The site on 3-dehydroquinate dehydratase posed a mixed chemical problem. An exposed strand edge offered backbone groups in need of hydrogen-bond partners, the nonpolar surface beside it offered side chains to bury, and acidic and basic residues ringed both. A binder had to cover the nonpolar area while accommodating the polar groups around it.

The target sequence was: MAHLLLLHGPNLNLLGTREPEVYGRTTLAQIDAALVDRAQAAGHVLHCLQSNAEHVLVERIHAAREDGTAYILINPAAFTHTSVALRDALLGVGLPFVEIHLSNPHAREPFRHHSYLSDKADGVICGFGADSYRLALEAVIARLERDA

The starting design, a 65-residue minibinder, was: MDRKFVLVGKKNPENKDYYVGIIFRDKDKDGPRYYKLPRRASSIDAVAELVRLVFSSDDDDFLDL

Predicted complex (target, then binder):
Amino acid sequence: MAHLLLLHGPNLNLLGTREPEVYGRTTLAQIDAALVDRAQAAGHVLHCLQSNAEHVLVERIHAAREDGTAYILINPAAFTHTSVALRDALLGVGLPFVEIHLSNPHAREPFRHHSYLSDKADGVICGFGADSYRLALEAVIARLERDA
Amino acid sequence: MDRKFVLVGKKNPENKDYYVGIIFRDKDKDGPRYYKLPRRASSIDAVAELVRLVFSSDDDDFLDL
């Protein structure tokens, strides 16, 4: 049994409630619930947190060092492209993580082409919409089984 | 093997298939090396099996996928 942490960055709380023709109908609550259920079926515990505030995410990562978290899954949203603080928090706690995006940031504005996290993540999964989260969780479960 | 990689997907609007690109950062003493392995999958479940294979594997057999 492993404790897993799923972090969502700014504005992801709006998924499924605004512009569903663009971002789909799946809400963040539905994503969290499905992933919690999938982790439990695999014998793990998934904890989820969304915040628009950078420091809330940073402090939650710090707590993961001490609460038995084995792996982090993170969709950093806009902080992907701006947050050295988030990068340094992840590196400072020394926990493995995977980076998640709903869309492909390389097909968007030039300022989205760089990630402060991707050079240190175990993997980046992007472009599958809400299923990027499902794929990321399957990846983490498989890695945990390999390492067990 | 701490292989790092990027999984990129795009759904084909005409036939519902997923176009899946896998980009690897090879473990190299002096820097990363990237490979692009285009794959086609008929469902998200097929993509999930590919993801499980990628994250559970320690070898370079992905170059032959």

All structures and binding effects described here were computed rather than measured, and however plausible, they remain predictions.

In the starting model, the binder's first strand paired with the target's strand through backbone hydrogen bonds from F5, L7 and G9 to target V124 and C126. Binder Y18 and V20, on the second strand, rested against target F128. The binder's helix laid I44, V47, V51 and F55 along a surface that included target L135 and A139, while binder D45 and R52 formed salt bridges with target R134 and E138. Each new design was built from the best design so far and compared with it.

The first design carried I44M, and the predicted outcome was a loss of affinity. In the binder's helix, I44 had lain against target D131 and L135. The methionine variant could not be placed reliably on the target, so its contacts were unknown. A flexible chain may have fitted this spot less well than compact, branched isoleucine.

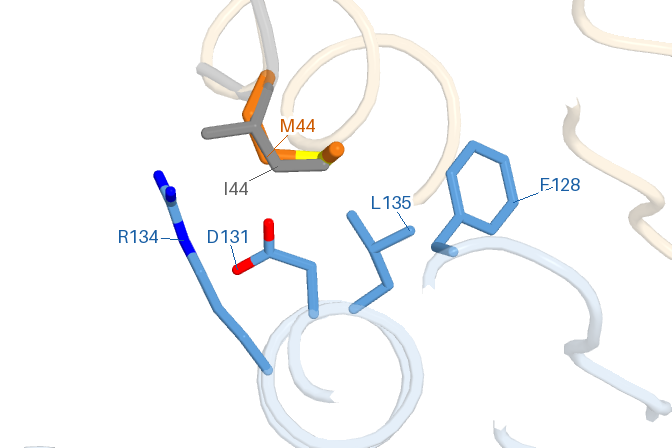
I44M near target F128, D131, R134 and L135, with the old side chain gray, the new one orange and target residues blue. The close-ups each come from a single predicted structure, whose polar contacts are dashed; the discussion ignores those that don't recur across predictions.

With I44A in place, predicted binding was far weaker than for the starting design. Again no dependable model of the complex emerged. Alanine removes most of the hydrocarbon that had met target D131 and L135, which suggested that a side chain of some size was needed here.

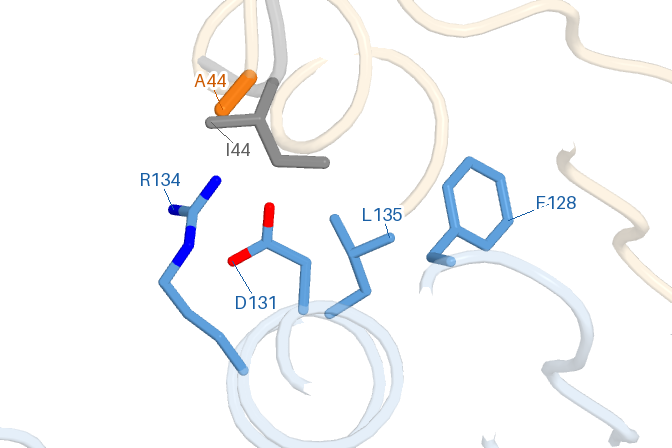
I44A with target F128, D131, R134 and L135.

F5Y was made in the binder's first strand, and the computed outcome for binding was an improvement. F5 had formed a backbone hydrogen bond with target V124. Y5 kept it and also paired with the backbone of target D122, although binder K4 lost its hydrogen bond to the backbone of target D119. The longer strand pairing may explain the gain, but because the new bond involved the main chain, any role of the added hydroxyl was probably indirect. F5Y was carried forward.

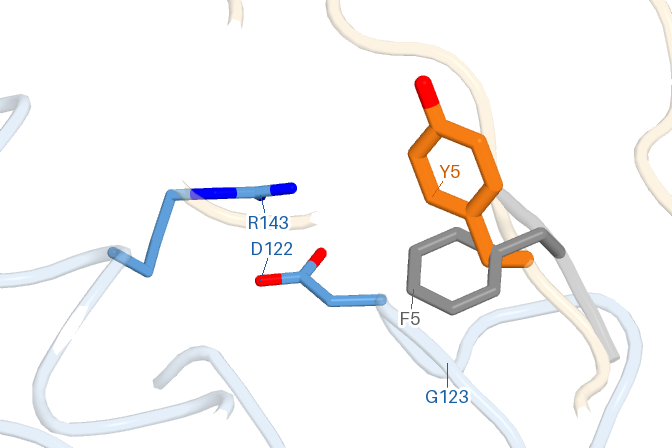
F5Y with target D122, G123 and R143.

Introducing D2Y left predicted binding about the same. Neither aspartate nor tyrosine at this loop position near the binder's N-terminus made steady contact with the target, so trading a charge for a ring apparently mattered little. The replacement was not kept.

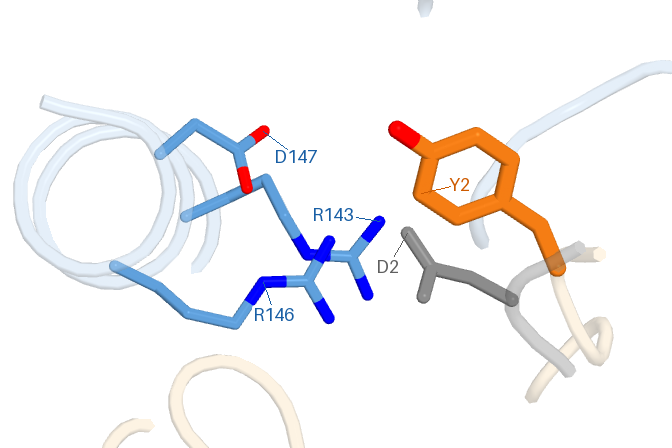
D2Y with target R143, R146 and D147.

Upon Y18F/V51M, the complex was predicted to form far less readily. Binder Y18 had touched target F128, and binder V51 had sat against target L135 and A139. The variant had no trustworthy bound arrangement. A longer side chain at 51 might have crowded the helix contact, or the hydroxyl at 18 might have been missed, and the two effects could not be separated.

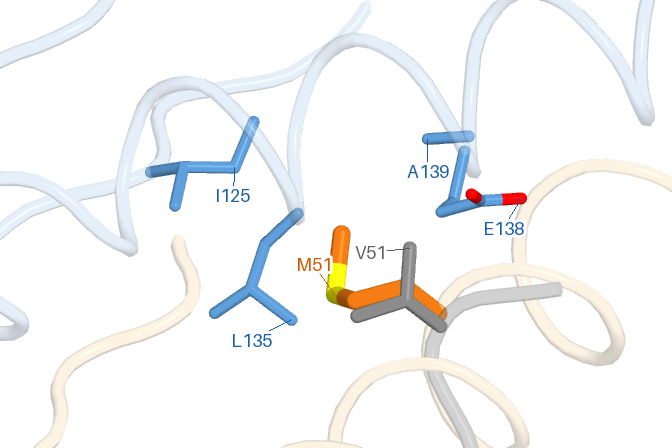
V51M with target I125, L135, E138 and A139.

For R3G/R52N, the predicted outcome was a large loss of affinity. Binder R3 had only grazed target D122, whereas binder R52 had formed a salt bridge with target E138 and contacted target A142. No reliable complex was obtained. Asparagine is too short and neutral to reproduce that bridge, and glycine tends to loosen a strand, so either replacement could have contributed.

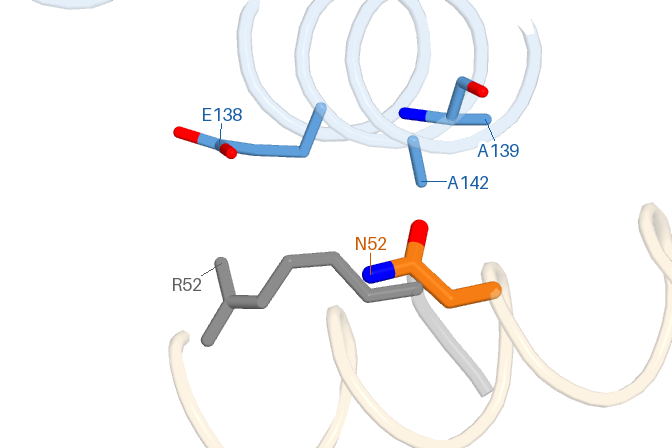
R52N with target E138, A139 and A142.

With F55I in place, modelled binding was weaker than for the best design so far. F55, near the end of the binder's helix, had contacted target G123 and A139 and made a backbone hydrogen bond to target R143. I55 touched target A139, A142 and R143 but lost G123 and the hydrogen bond. Binder Y5 gained contacts with target D122 and G123, while binder V8 and V51 lost theirs with target N104 and L135. The flat ring seemed to seat the helix better than a branched chain did.

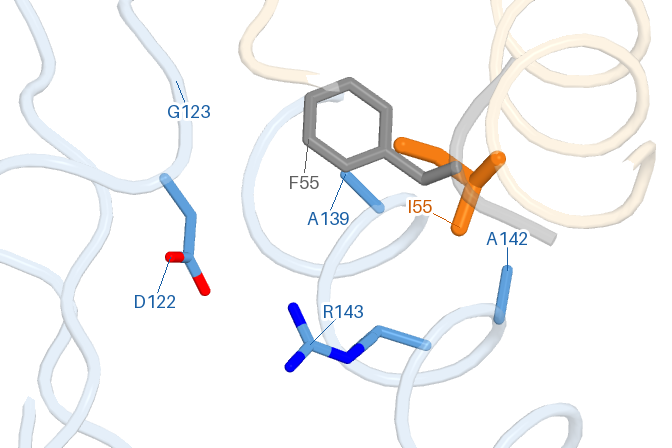
F55I with target D122, G123, A139, A142 and R143.

The binder next received F55Y/S56W, and the computed outcome was a steep decline in binding. Binder S56 had been only marginally in touch with target A142 and R146, and the variant could not be positioned with confidence. A hydroxyl on the ring at 55 or a bulky indole at 56 might have been hard to accommodate, but neither was tested alone.

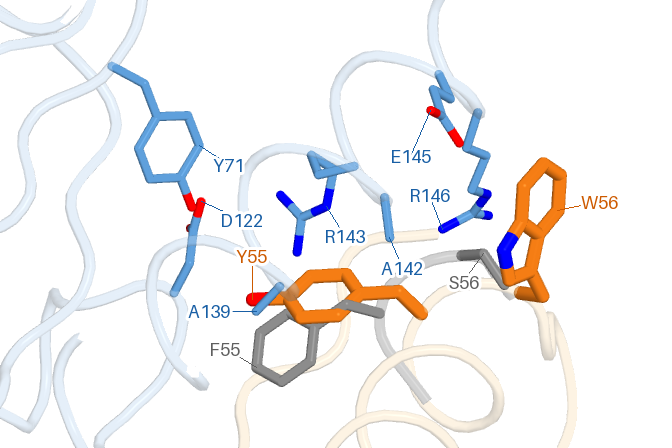
F55Y/S56W with target Y71, D122, A139, A142, R143, E145 and R146.

Introducing R52Q lowered predicted binding. Binder Q52 still contacted target A142, but a neutral hydrogen bond to target E138 took the place of the salt bridge. The replacement also removed a positive charge from the vicinity of target R38. The ion pair with E138 was apparently worth more than relief from that repulsion.

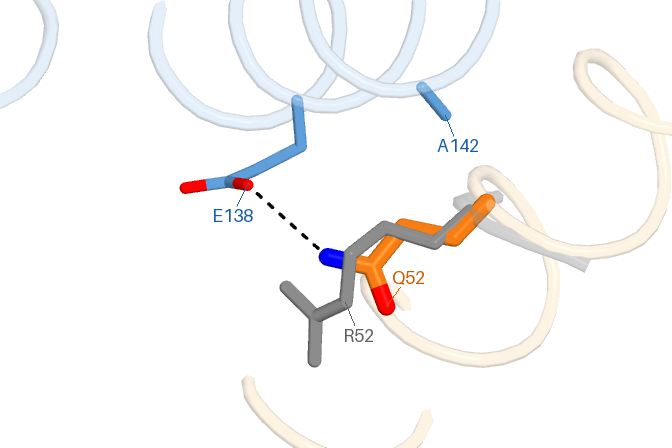
R52Q with target E138 and A142.

Upon L7P, the complex was expected to form far less readily. Binder L7 had sat in the middle of the paired strand, with backbone hydrogen bonds to target V124 and C126. No credible bound structure was found for the variant. Proline lacks an amide hydrogen and restricts the backbone, so it probably disrupted the pairing.

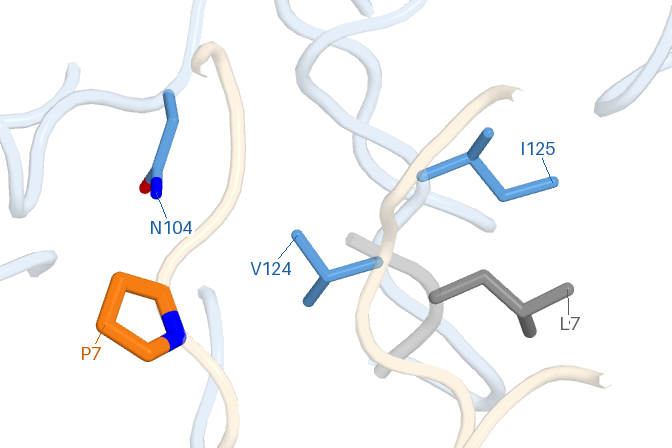
L7P, laid onto the earlier design's pose, with target N104, V124 and I125.

For K4F, the prediction was essentially no change in affinity. In the binder's first strand, K4 had lain along target D119, K120 and A121, whereas F4 contacted target S118 and V124. Binder K27 gained a salt bridge with target D122, but binder D2 came close to the same negative charge. These gains and losses may have cancelled, and K4F was not kept.

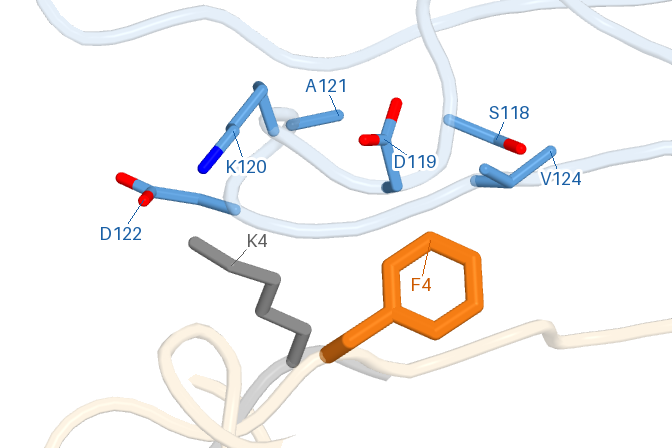
K4F with target S118, D119, K120, A121, D122 and V124.

With F55M in place, predicted binding was weaker than for the best design so far. Binder M55 retained the contact with target A139 but lost target G123 and the backbone hydrogen bond to target R143. As with isoleucine, binder Y5 picked up target D122 and G123, while binder V8 and V51 parted from target N104 and L135. The recurring pattern suggested that the shape of phenylalanine mattered beyond its hydrophobicity.

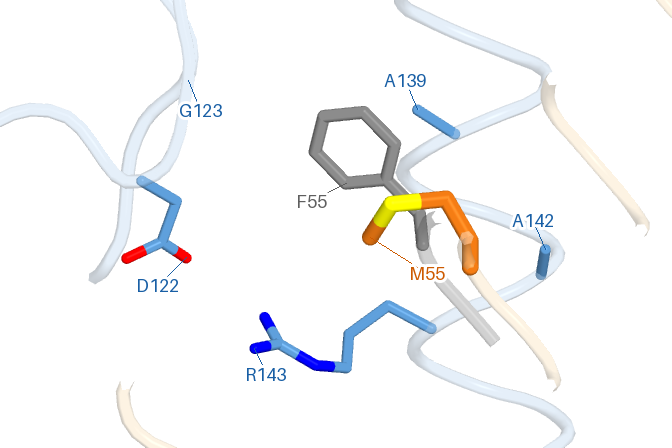
F55M with target D122, G123, A139, A142 and R143.

V47F was made in the binder's helix, and the modelled outcome was a sharp decline in binding. V47 had nestled against target F128 and L135. The variant's placement was too uncertain for contacts to be assigned, but the space that held valine was plausibly too small for a phenyl ring.

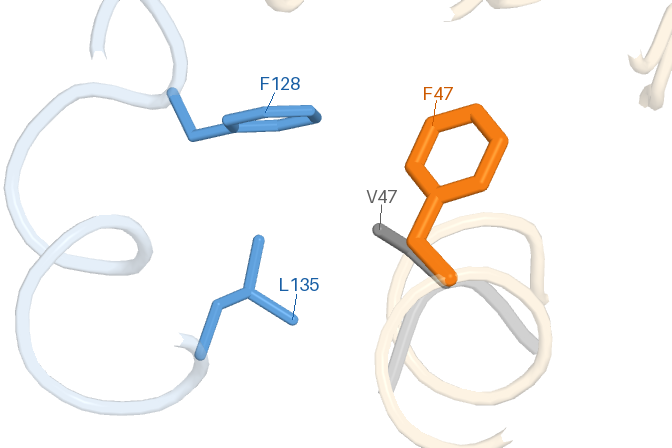
V47F with target F128 and L135.

Introducing Y18K lowered predicted binding. The ring of binder Y18 had rested on target F128, whereas lysine made no lasting target contact. Binder V20 also lost F128, although binder L7 and Y19 came into contact with it. A charged, flexible side chain was probably a poor substitute for a ring beside this aromatic residue.

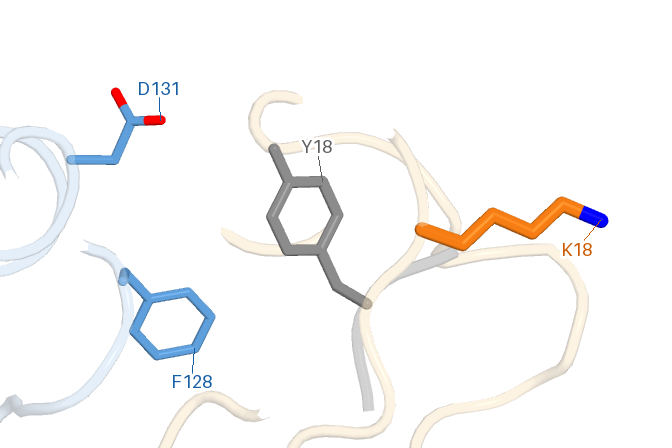
Y18K with target F128 and D131.

Upon I44Y, the complex was predicted to form less readily. Binder Y44 kept the contacts with target D131 and L135 and added target R134, but the salt bridge between binder D45 and R134 disappeared. The ring may have displaced that ion pair. Smaller, more flexible and bulkier side chains had thus all fared worse than isoleucine.

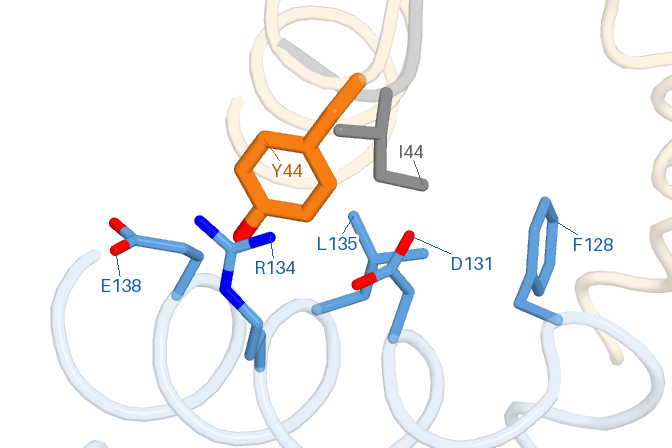
I44Y with target F128, D131, R134, L135 and E138.

For K4T/Y18W, the predicted outcome was a large gain of affinity. Where binder K4 had simply lain against target D119, K120 and A121, T4 hydrogen-bonded to the backbone of target S118 and A121. Binder W18 maintained the contact with target F128. Binder K27 gained a contact with target K120 and a salt bridge with target D122, and binder I44 shifted from target L135 to R134. A short hydroxyl side chain suits exposed backbone groups, and an indole offers a broader aromatic face, but the share of each in the gain was unresolved. Both were carried forward alongside F5Y.

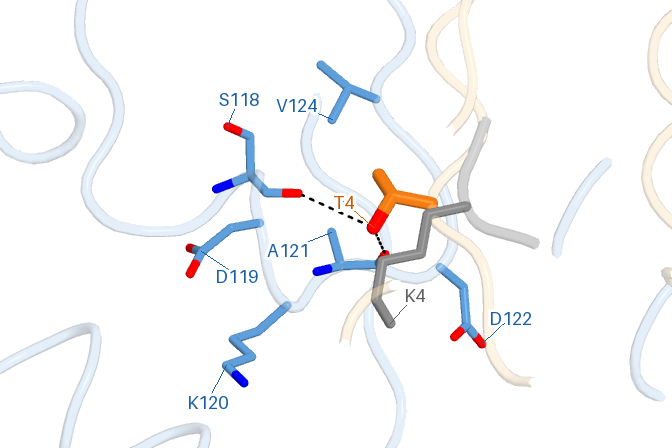
K4T with target S118, D119, K120, A121, D122 and V124.

With D2H/L53K in place, computed binding was about the same as for the best design so far. Neither binder position, 2 in the N-terminal loop or 53 in the helix, engaged the target steadily before or after, which probably explained the tolerance. The pair was not kept.

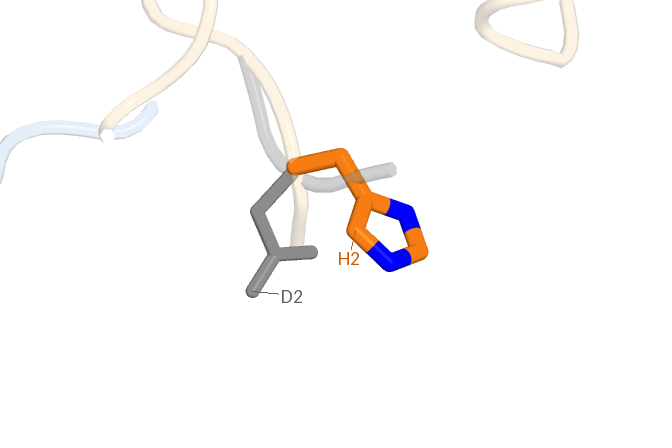
D2H, with no target residue close enough to be drawn.

The binder was then given A48V/F55M, and the predicted outcome was a decline in binding. Binder V48 made fuller contact with target R134, L135 and E138 than alanine had. Binder M55 touched target A139 and R143 and kept the backbone hydrogen bond, but again lost target G123. Binder T4 also lost its hydrogen bond to target S118, and binder V8 left target N104. Since F55M alone had been unfavorable in an earlier background, it was the likelier cause, and the effect of A48V itself remained unknown.

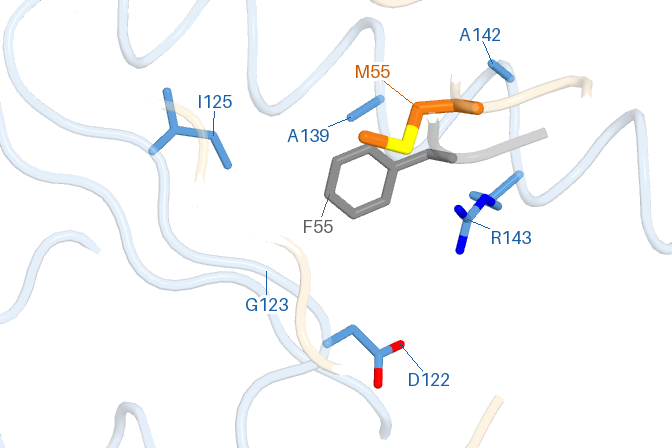
F55M with target D122, G123, I125, A139, A142 and R143.

Introducing K27H/V47I greatly lowered predicted binding. In a binder loop, H27 gave up the lysine's salt bridge with target D122 and contact with target K120, instead touching target D119 and hydrogen-bonding to its backbone. Binder I47 contacted target F128 and L135, as valine had. Loss of the ion pair, extra bulk at 47, or both could have been responsible.

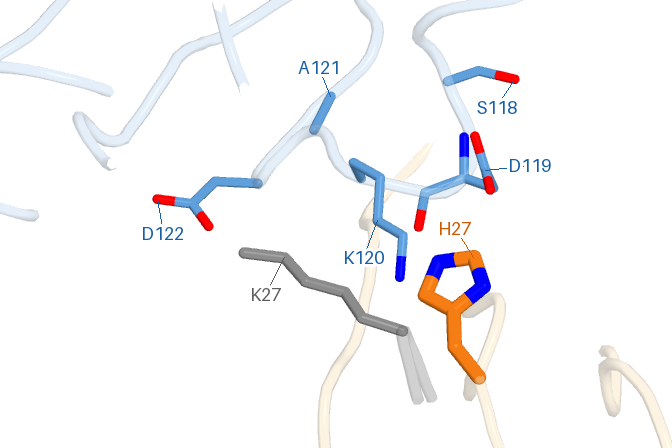
K27H with target S118, D119, K120, A121 and D122.

The best design overall was therefore K4T/F5Y/Y18W. It was predicted to bind far better than the starting design, and its interface was modelled with confidence.

Its sequence was: MDRTYVLVGKKNPENKDWYVGIIFRDKDKDGPRYYKLPRRASSIDAVAELVRLVFSSDDDDFLDL

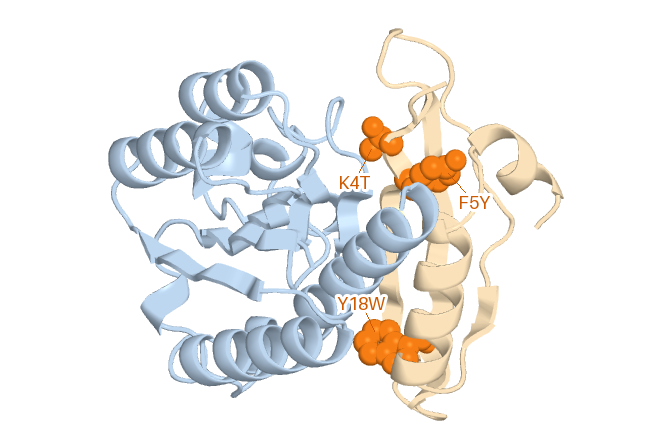
The whole final complex, with the target pale blue, the binder pale orange and the side chains that differ from the start shown as orange spheres.

Taken together, the predictions favored an unbroken binder strand pairing through positions 5, 7 and 9 with the backbone of target D122, V124 and C126, with tyrosine at 5 and no proline at 7. They favored an aromatic residue at binder position 18 against target F128, the best combination being tryptophan there and threonine at 4 to meet the backbone of target S118 and A121. Along the binder's helix, they favored closely fitted nonpolar side chains: isoleucine at 44 by target D131, valine at 47 and 51 by target L135, and phenylalanine at 55 over target G123 and A139. The evidence for valine at 51 came only from a paired replacement.

At the rim, the predictions favored arginine at binder position 52 opposite target E138 and, less certainly, designs that preserved the salt bridges from binder K27 to target D122 and from binder D45 to target R134. Binder positions 2 and 53 appeared tolerant. The changes to avoid were shrinking or enlarging residue 44, adding bulk at 47, removing the ring at 18 or 55, and neutralizing the charge at 52.